# An antibody Fv against a Flavobacteriaceae RNA-binding protein

The binder covers a mostly helical surface, where exposed hydrophobic side chains lie among glutamates, lysines and arginine. The target is an RNA-binding protein from a Flavobacteriaceae bacterium, possibly a single domain of it. All structures and binding effects here are computed estimates that await experimental testing.

Target sequence: MSKRKFDIQKLSEVITEFSNQKQINPGLYNVRISEIWKNTMGKNILAYTEKVSLKKDKLYVKIKSSALKEELRFGESKITKLLNENIGSNSIKQIVFY

Starting Fv: VH: DVQLQESGPSLVKPSQTLSLTCSVTGDSFSRLFWSWIRKFPGNRLEYMGYVILEEDIFYNPSLKSRISITRDTSKNQYYLDLNSVTTEDTATYYCANTGGAYWGQGTLVTVSA VL: DIVLTQSPATLSVTPGNSVSLSCRASQSVGKNLHWYQQKSHESPRLLIKYASELQSGIPSRFSGSGSGTDFTLSINSVETEDFGMYFCQQRKSEPYTFGGGTKLEIK

Folding the sequences together gives this model.
Amino acid sequence: MSKRKFDIQKLSEVITEFSNQKQINPGLYNVRISEIWKNTMGKNILAYTEKVSLKKDKLYVKIKSSALKEELRFGESKITKLLNENIGSNSIKQIVFY
Amino acid sequence: DVQLQESGPSLVKPSQTLSLTCSVTGDSFSRLFWSWIRKFPGNRLEYMGYVILEEDIFYNPSLKSRISITRDTSKNQYYLDLNSVTTEDTATYYCANTGGAYWGQGTLVTVSA
Amino acid sequence: DIVLTQSPATLSVTPGNSVSLSCRASQSVGKNLHWYQQKSHESPRLLIKYASELQSGIPSRFSGSGSGTDFTLSINSVETEDFGMYFCQQRKSEPYTFGGGTKLEIK
Repeated sequence: MSKRKFDIQKLSEVITEFSNQKQINPGLYNVRISEIWKNTMGKNILAYTEKVSLKKDKLYVKIKSSALKEELRFGESKITKLLNENIGSNSIKQIVFY
Repeated sequence: DVQLQESGPSLVKPSQTLSLTCSVTGDSFSRLFWSWIRKFPGNRLEYMGYVILEEDIFYNPSLKSRISITRDTSKNQYYLDLNSVTTEDTATYYCANTGGAYWGQGTLVTVSA
Repeated sequence: DIVLTQSPATLSVTPGNSVSLSCRASQSVGKNLHWYQQKSHESPRLLIKYASELQSGIPSRFSGSGSGTDFTLSINSVETEDFGMYFCQQRKSEPYTFGGGTKLEIK
């Protein structure tokens, strides 16, 4: 089993528990979304990631490389699918790279 | 900058496997966004498939189960295998990043008895 | 599969004149339509992304417009270096597809 698949499976279990506790700890929800991004995209993408936040159904991600931003724009629908699989729900409908 | 270079045989016999390598240099993320495209005689382009984030692979259904795209993380190389080729697979094969801004020089592969 | 139909197949132009190349999609691709140039013995070169965004390093005489199913690549004041093949590509729906190309040649 690849490290990426193993990490995704463990993160999905954590995110399910976190979603159930969102009402109790609203301030920690954005920290958990940042962890989903880190574990889904890996360290090479994280090295260029400045900020991650989820507002309603849109994930806002600040990327400090124009070239990487363009690759991520191209792959948005695939990346959205991967992130939602790790969340365990279809919480993200769109990703905005800025 | 990202640089890409295709390598492999220029002649393959029918029924054999066409195997090509793409070597990538550049930014640390450039090896995460990879595709293969081919151009047939007569200027028809076909998007063959891609790999993103090391594990997420797409293959064009027109190639069915004949296509395999793999990588060697230690060499920054991506491999294309196309099984059971026919003369219809004669084309110039390109590797490119998935966003399309960077392309290799292309390699002509002729399938002939 | 989404079919992209490019017209005309061949366009002859005197350098200095302006031209427009057409790409029509069999179903809506929104703005997910991209243009490439390919000269003889060269690799494809991305010109326009997302219908109208000029790729870095591409001369401003190139521009793109359109949305949905009808798209246009415009070249203002064609230069001798612009002759070659032009392809549109959609990346809305897999498999991603290319148009059949327009050959731009000297008149």

The prefixes H: and L: mark the binder's heavy and light chains, each numbered sequentially, and target residues have no prefix. Initially, CDR-H1 covers Ile45, Tyr48 and Leu68, CDR-H2 reaches Met41 and Lys78, and CDR-H3 hydrogen-bonds to Glu71. The light chain meets Glu70, Arg73 and Phe74. Each variant is built on the current lead, the best design so far, and compared with it.

## CDR-L2 and the heavy-chain loops

H:Glu55Gln together with L:Glu53Asp is disfavored by the calculation. H:Glu55 only grazes Arg4, whereas L:Glu53 forms a salt bridge with Arg73, close to the like-charged Glu70. A shorter aspartate may reach Arg73 poorly, but the variant has no reliable pose and the two effects cannot be separated.

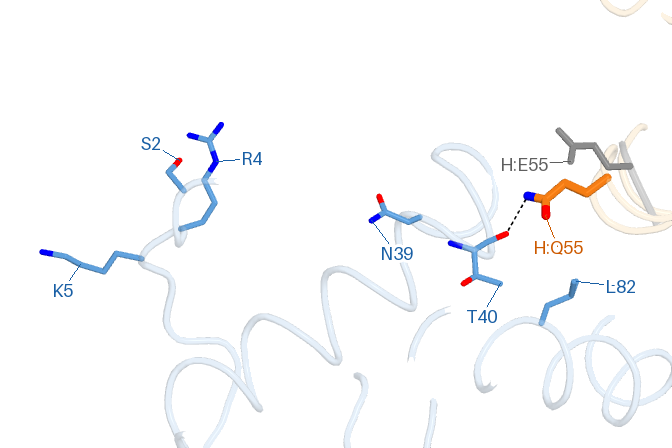
H:Glu55Gln near Arg4 and Lys5, with the old side chain in gray, the new one in orange and target residues in blue. Dashes in these pictures mark polar contacts in a single prediction; the text goes by what most predictions agree on, which may be fewer bonds.

The calculation strongly disfavors L:Tyr50Ile. The tyrosine lies against Arg73 and hydrogen-bonds to the Phe74 backbone. Branched isoleucine offers neither a flat ring nor a hydroxyl, which may explain why no dependable complex emerges.

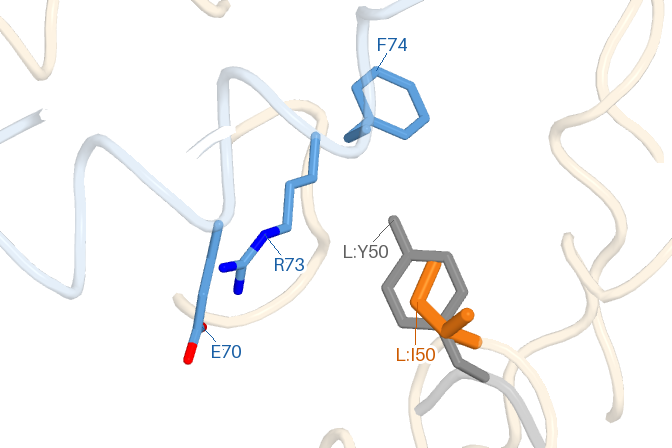
L:Tyr50Ile beside Glu70, Arg73 and Phe74.

Combining H:Phe29Asn with H:Phe33Asp is also heavily disfavored. H:Phe29 covers Tyr48, Ala67 and Leu68, while H:Phe33 sits among Ile45, Leu68, Glu71 and Leu72. The new pose is uncertain, but small polar residues presumably suit this largely hydrophobic patch poorly, and aspartate could repel Glu71.

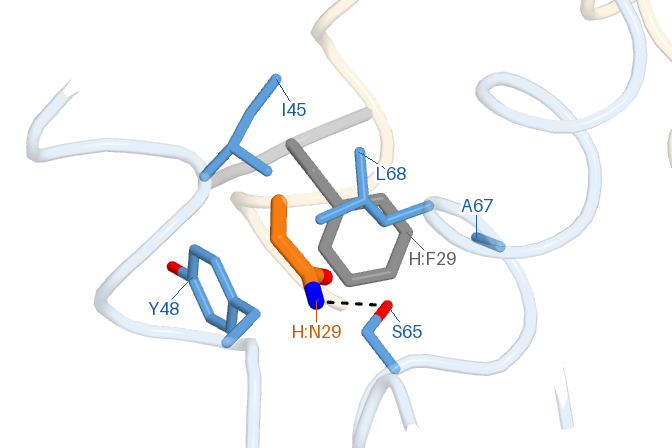
H:Phe29Asn near Tyr48, Ala67 and Leu68.

L:Lys49Gly with L:Arg91Ile is disfavored by a wide margin. Glycine removes the framework lysine's salt bridge to Glu70, and isoleucine replaces the CDR-L3 side chain resting on Phe74. Either could account for the loss of a well-defined pose.

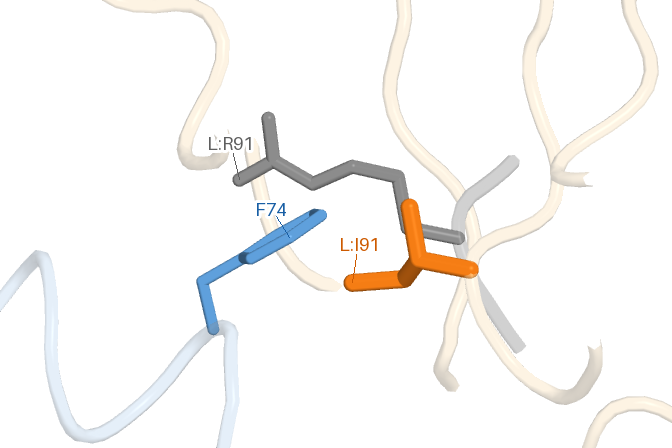
L:Arg91Ile next to Phe74.

H:Asp56Ser leaves the calculation essentially indifferent and is not kept. The aspartate contacts Lys78 and Leu82, which the shorter serine only brushes. Elsewhere, L:Glu53 is no longer close to Glu70. The carboxylate at H:56 appears dispensable.

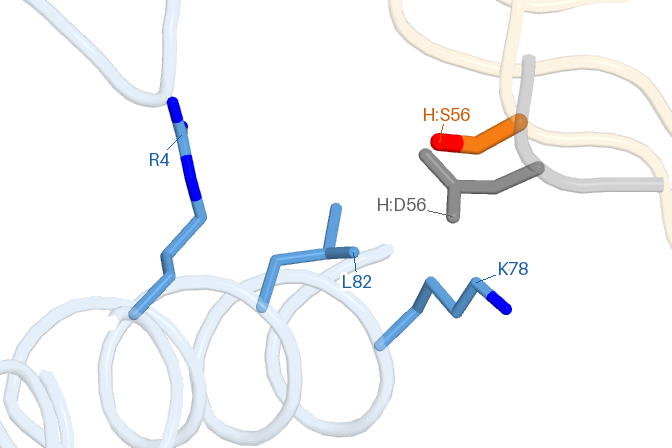
H:Asp56Ser near Lys78 and Leu82.

H:Phe33Tyr is disfavored. It adds only a hydroxyl to the ring nestled among Ile45, Leu68 and Leu72, yet the binder can no longer be placed reliably. This site probably accommodates polar groups badly.

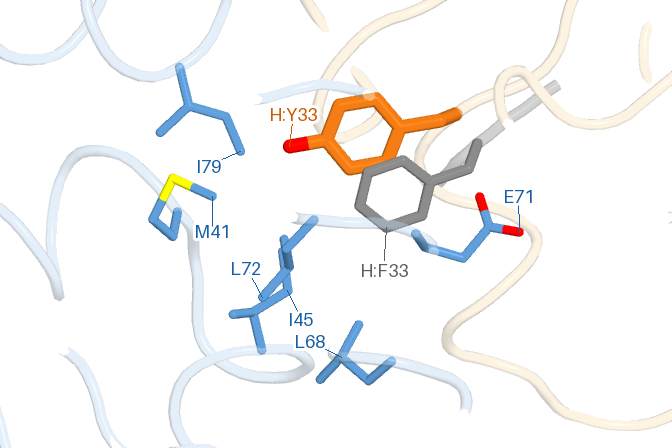
H:Phe33Tyr among Ile45, Leu68, Glu71 and Leu72.

H:Arg31Tyr is neither favored nor disfavored, so the current lead stands. A glancing contact with Asn44 becomes a hydrogen bond, while H:Ile52 loses its packing against Lys78. The gain and loss may cancel.

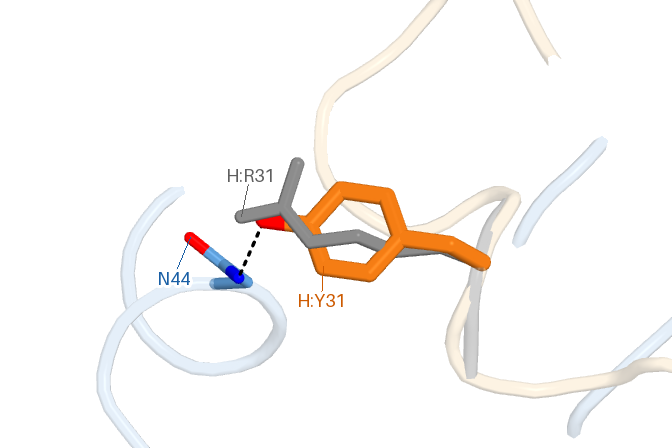
H:Arg31Tyr beside Asn44.

## The light chain around Phe74 and Lys78, with CDR-H2

The calculation disfavors L:Arg91Leu. Arginine lies against Phe74, and leucine yields no trustworthy pose. Hydrophobicity alone seems insufficient here, even beside an aromatic ring.

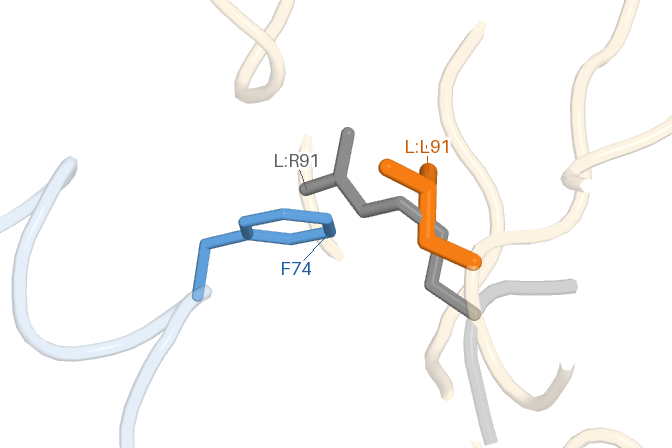
L:Arg91Leu next to Phe74.

H:Leu53Met paired with L:Tyr50Leu is strongly disfavored. The original residues contact Met41 and Arg73 respectively, and the variant's arrangement is unresolved. The result echoes the earlier removal of the L:50 ring, though the methionine's share is unknown.

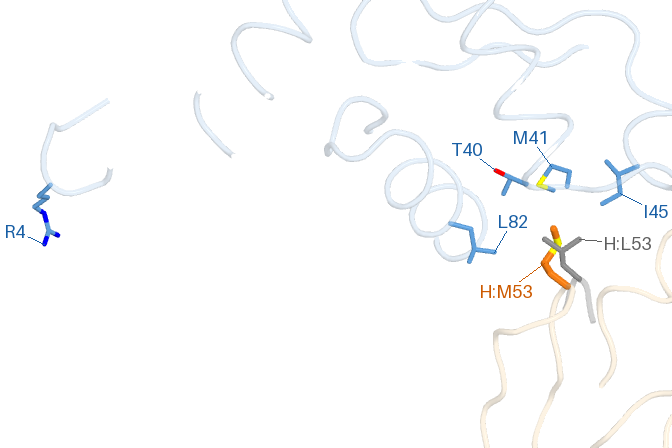
H:Leu53Met near Met41 and Ile45.

H:Asp56Ser with L:Tyr50Phe is favored, and both mutations enter the current lead. The serine again only skims Lys78 and Leu82. Phenylalanine gives up the backbone hydrogen bond but packs against both Arg73 and Phe74, and H:Phe29 gains contact with Ser65. Because the serine alone was neutral, the gain probably comes from L:Phe50. The ring, rather than the hydroxyl, seems to be what this position needs.

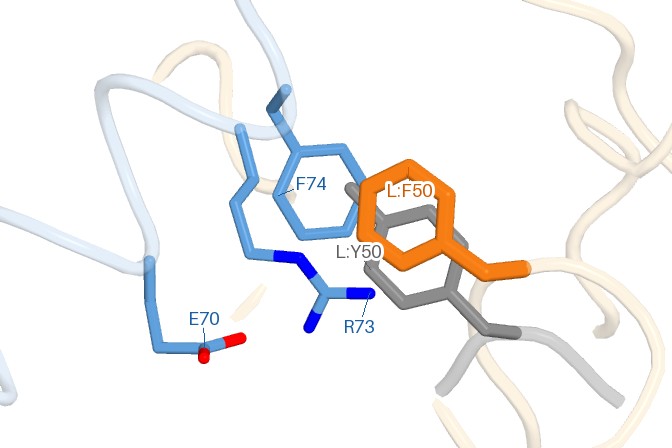
L:Tyr50Phe beside Glu70, Arg73 and Phe74.

The calculation favors L:Arg91Gln, which is carried forward. Packing on Phe74 gives way to a hydrogen bond with its backbone. Leucine and isoleucine cannot supply that bond, suggesting a preference for a polar side chain of suitable reach.

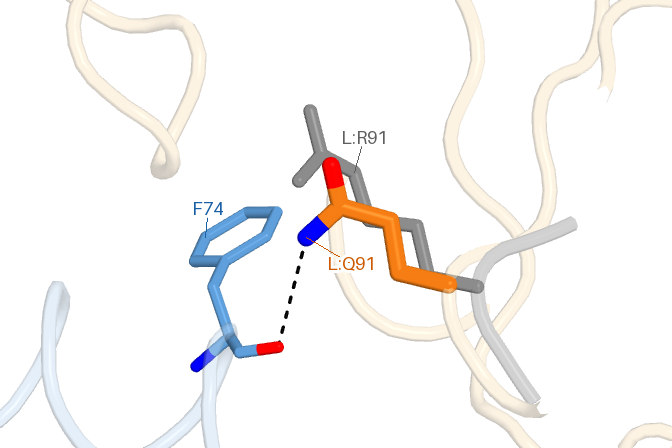
L:Arg91Gln next to Phe74.

L:Glu94Leu is disfavored. This CDR-L3 glutamate only just reaches Lys78, and leucine finds no lasting partner. So faint a contact explains little, although attraction between the opposite charges may matter.

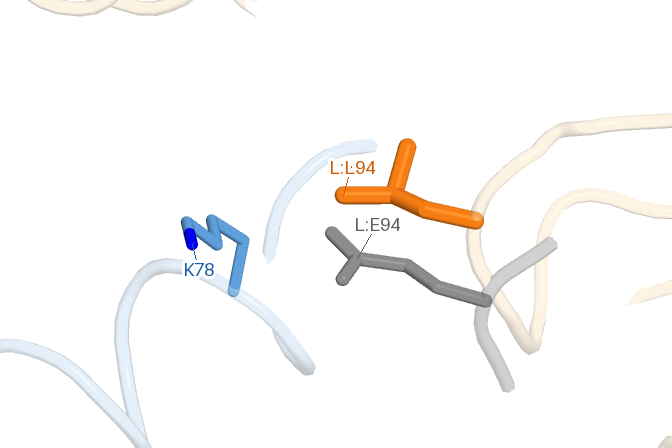
L:Glu94Leu near Lys78.

## The loops around Glu71 and Phe74

H:Leu32His is favored and joins the current lead. Leucine rests on Ile45, whereas histidine packs against Glu71 and hydrogen-bonds to it. CDR-H1 contacts change more widely: H:Ser30 gains a backbone hydrogen bond to Asn44, H:Arg31 meets Tyr48 and Leu68, and H:Phe29 leaves Tyr48, Ser65 and Ala67. The benefit may come from both the new partner for Glu71 and this reseating of the loop.

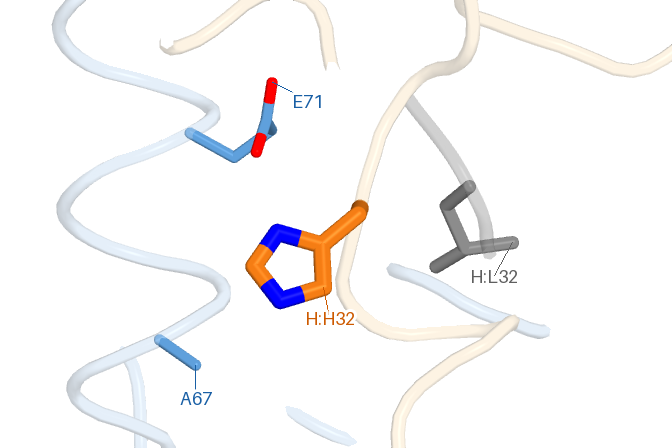
H:Leu32His near Ala67 and Glu71, with the old binder superimposed on the new pose.

The calculation also favors H:Glu55Gly with H:Thr98Phe, and both are retained. Neither residue at H:55 holds a steady target contact. Phenylalanine at H:98 keeps the backbone hydrogen bond to Glu71 and adds packing on Phe74 and Gly75, whose lack of a side chain plausibly leaves room for a ring. H:Ser30 gains a hydrogen bond to Tyr48, and H:Phe33 gains Leu68 packing and a backbone bond to Glu71. Contacts of H:Arg31 with Leu68, H:Ile52 with Ile79 and H:Leu53 with Met41 disappear. The new ring is an appealing explanation, but glycine may contribute by loosening CDR-H2.

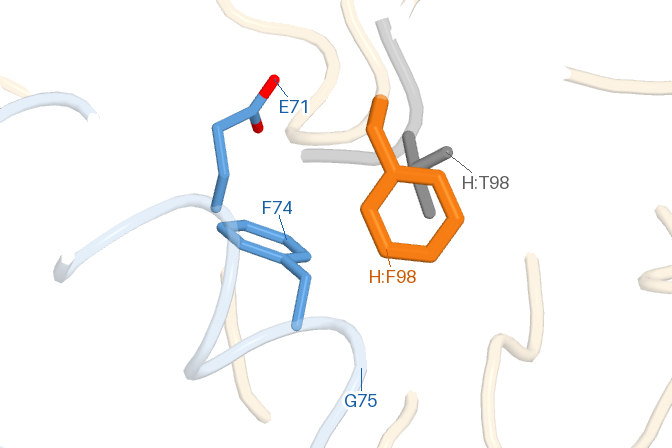
H:Thr98Phe beside Glu71, Phe74 and Gly75.

L:His34Trp with L:Glu53Tyr is sharply disfavored. Tryptophan in CDR-L1 touches Phe74 as histidine does, while tyrosine forfeits the Arg73 salt bridge and finds no stable replacement. H:Leu53 regains Met41, but the heavy chain loses contacts with Gly42 and Asn44. The missing charge pair, the bulkier ring or both could be responsible.

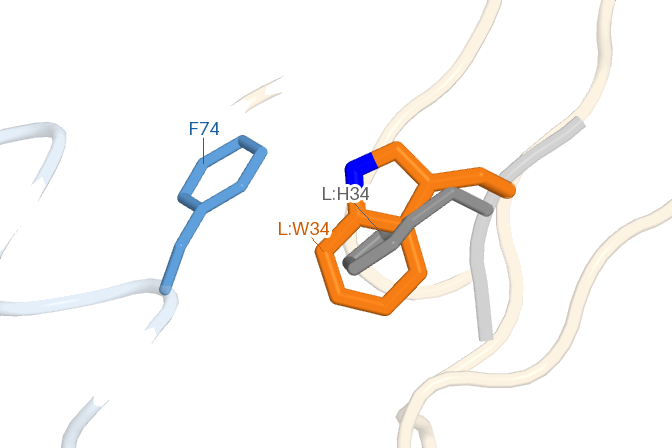
L:His34Trp next to Phe74.

## The heavy chain around Asn44 and Tyr48

On the current lead, H:Arg31Tyr is strongly disfavored. Arginine now lies against Tyr48. Tyrosine keeps that contact, adds Ala67 and Leu68, and hydrogen-bonds to Ser65. However, H:Ser30 loses its bonds to Asn44 and Tyr48, and H:Phe33 leaves Ile45. The same mutation was neutral before H:Ser30 made those bonds, so its cost probably lies in disturbing the reseated loop.

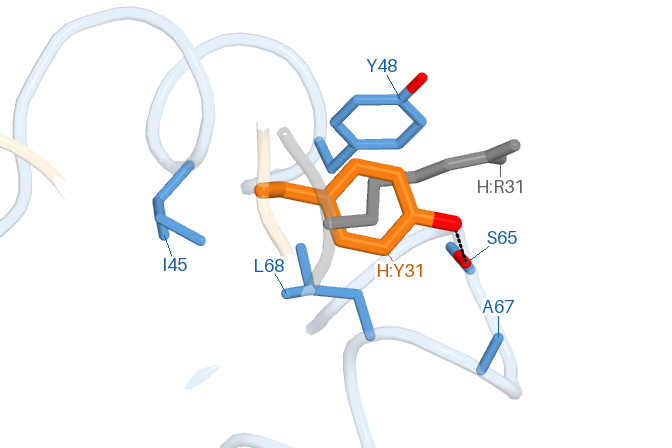
H:Arg31Tyr near Tyr48, Ser65, Ala67 and Leu68, with the old binder superimposed on the new pose.

The calculation disfavors H:Ser30Ile with H:Glu54Lys. Isoleucine loses the serine's hydrogen bonds and merely grazes Glu71. H:Glu54 lies along Gly42, Lys43 and Asn44, bonding to the backbone of the last two, while lysine instead bonds to the Asn39 backbone and contacts Met41 and Gly42. The binder shifts: H:Phe29 meets Ala67 and Leu68, and H:His32 meets Asn44, but H:Arg31 leaves Tyr48 and both H:His32 and H:Phe33 lose contacts with Glu71. A carboxylate likely suits the backbone amides at the start of this helix better than an amine, though neither mutation is tested alone.

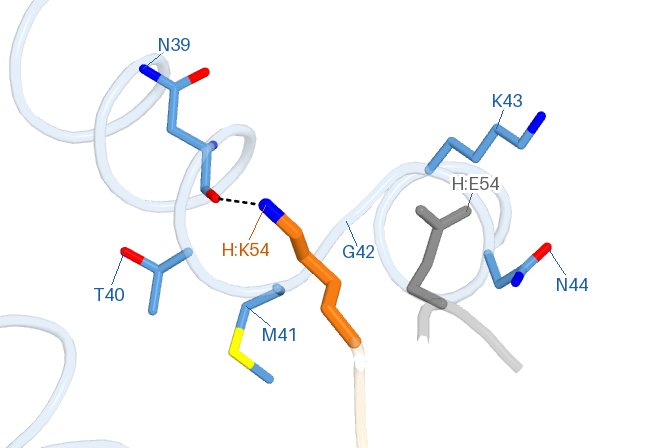
H:Glu54Lys near Asn39, Met41, Gly42, Lys43 and Asn44.

## What the target wants from a binder

The best design carries H:Leu32His, H:Glu55Gly, H:Asp56Ser, H:Thr98Phe, L:Tyr50Phe and L:Arg91Gln. The calculation strongly favors it over the starting Fv and predicts its interface with confidence.

Final Fv: VH: DVQLQESGPSLVKPSQTLSLTCSVTGDSFSRHFWSWIRKFPGNRLEYMGYVILEGSIFYNPSLKSRISITRDTSKNQYYLDLNSVTTEDTATYYCANFGGAYWGQGTLVTVSA VL: DIVLTQSPATLSVTPGNSVSLSCRASQSVGKNLHWYQQKSHESPRLLIKFASELQSGIPSRFSGSGSGTDFTLSINSVETEDFGMYFCQQQKSEPYTFGGGTKLEIK

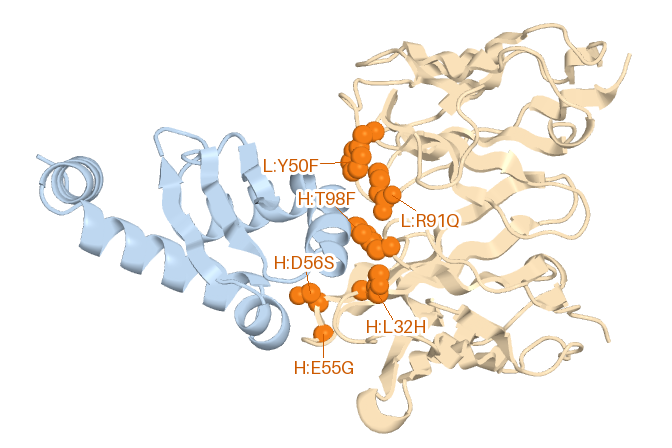
The final complex, with the target in pale blue, the binder in pale orange and side chains that differ from the start as orange spheres.

The predictions favor an interface centered on Glu71 and Phe74. Glu71 takes hydrogen bonds from H:His32, H:Asn97 and the backbones of H:Phe33, H:Phe98 and H:Gly99. Phe74 is surrounded by rings at H:98, L:34 and L:50 and by L:Gln91. Phenylalanine is preferred at L:50, and at H:33 against Ile45, Leu68 and Leu72.

At the rim, the favored design keeps a small polar H:Ser30 for Asn44 and Tyr48, H:Arg31 against Tyr48, and an acidic H:Glu54 by the Lys43 and Asn44 backbone. It also pairs charges: L:Lys49 with Glu70, L:Glu53 with Arg73, and L:Glu94 with Lys78. Several of these residues are changed only alongside others, so their individual importance is less certain.

The predictions argue against aliphatic residues at L:50 or L:91, polar groups on the H:33 side chain, and removing the rim's charge pairs. They also discourage adding contacts at one position when doing so costs its neighbors their hydrogen bonds.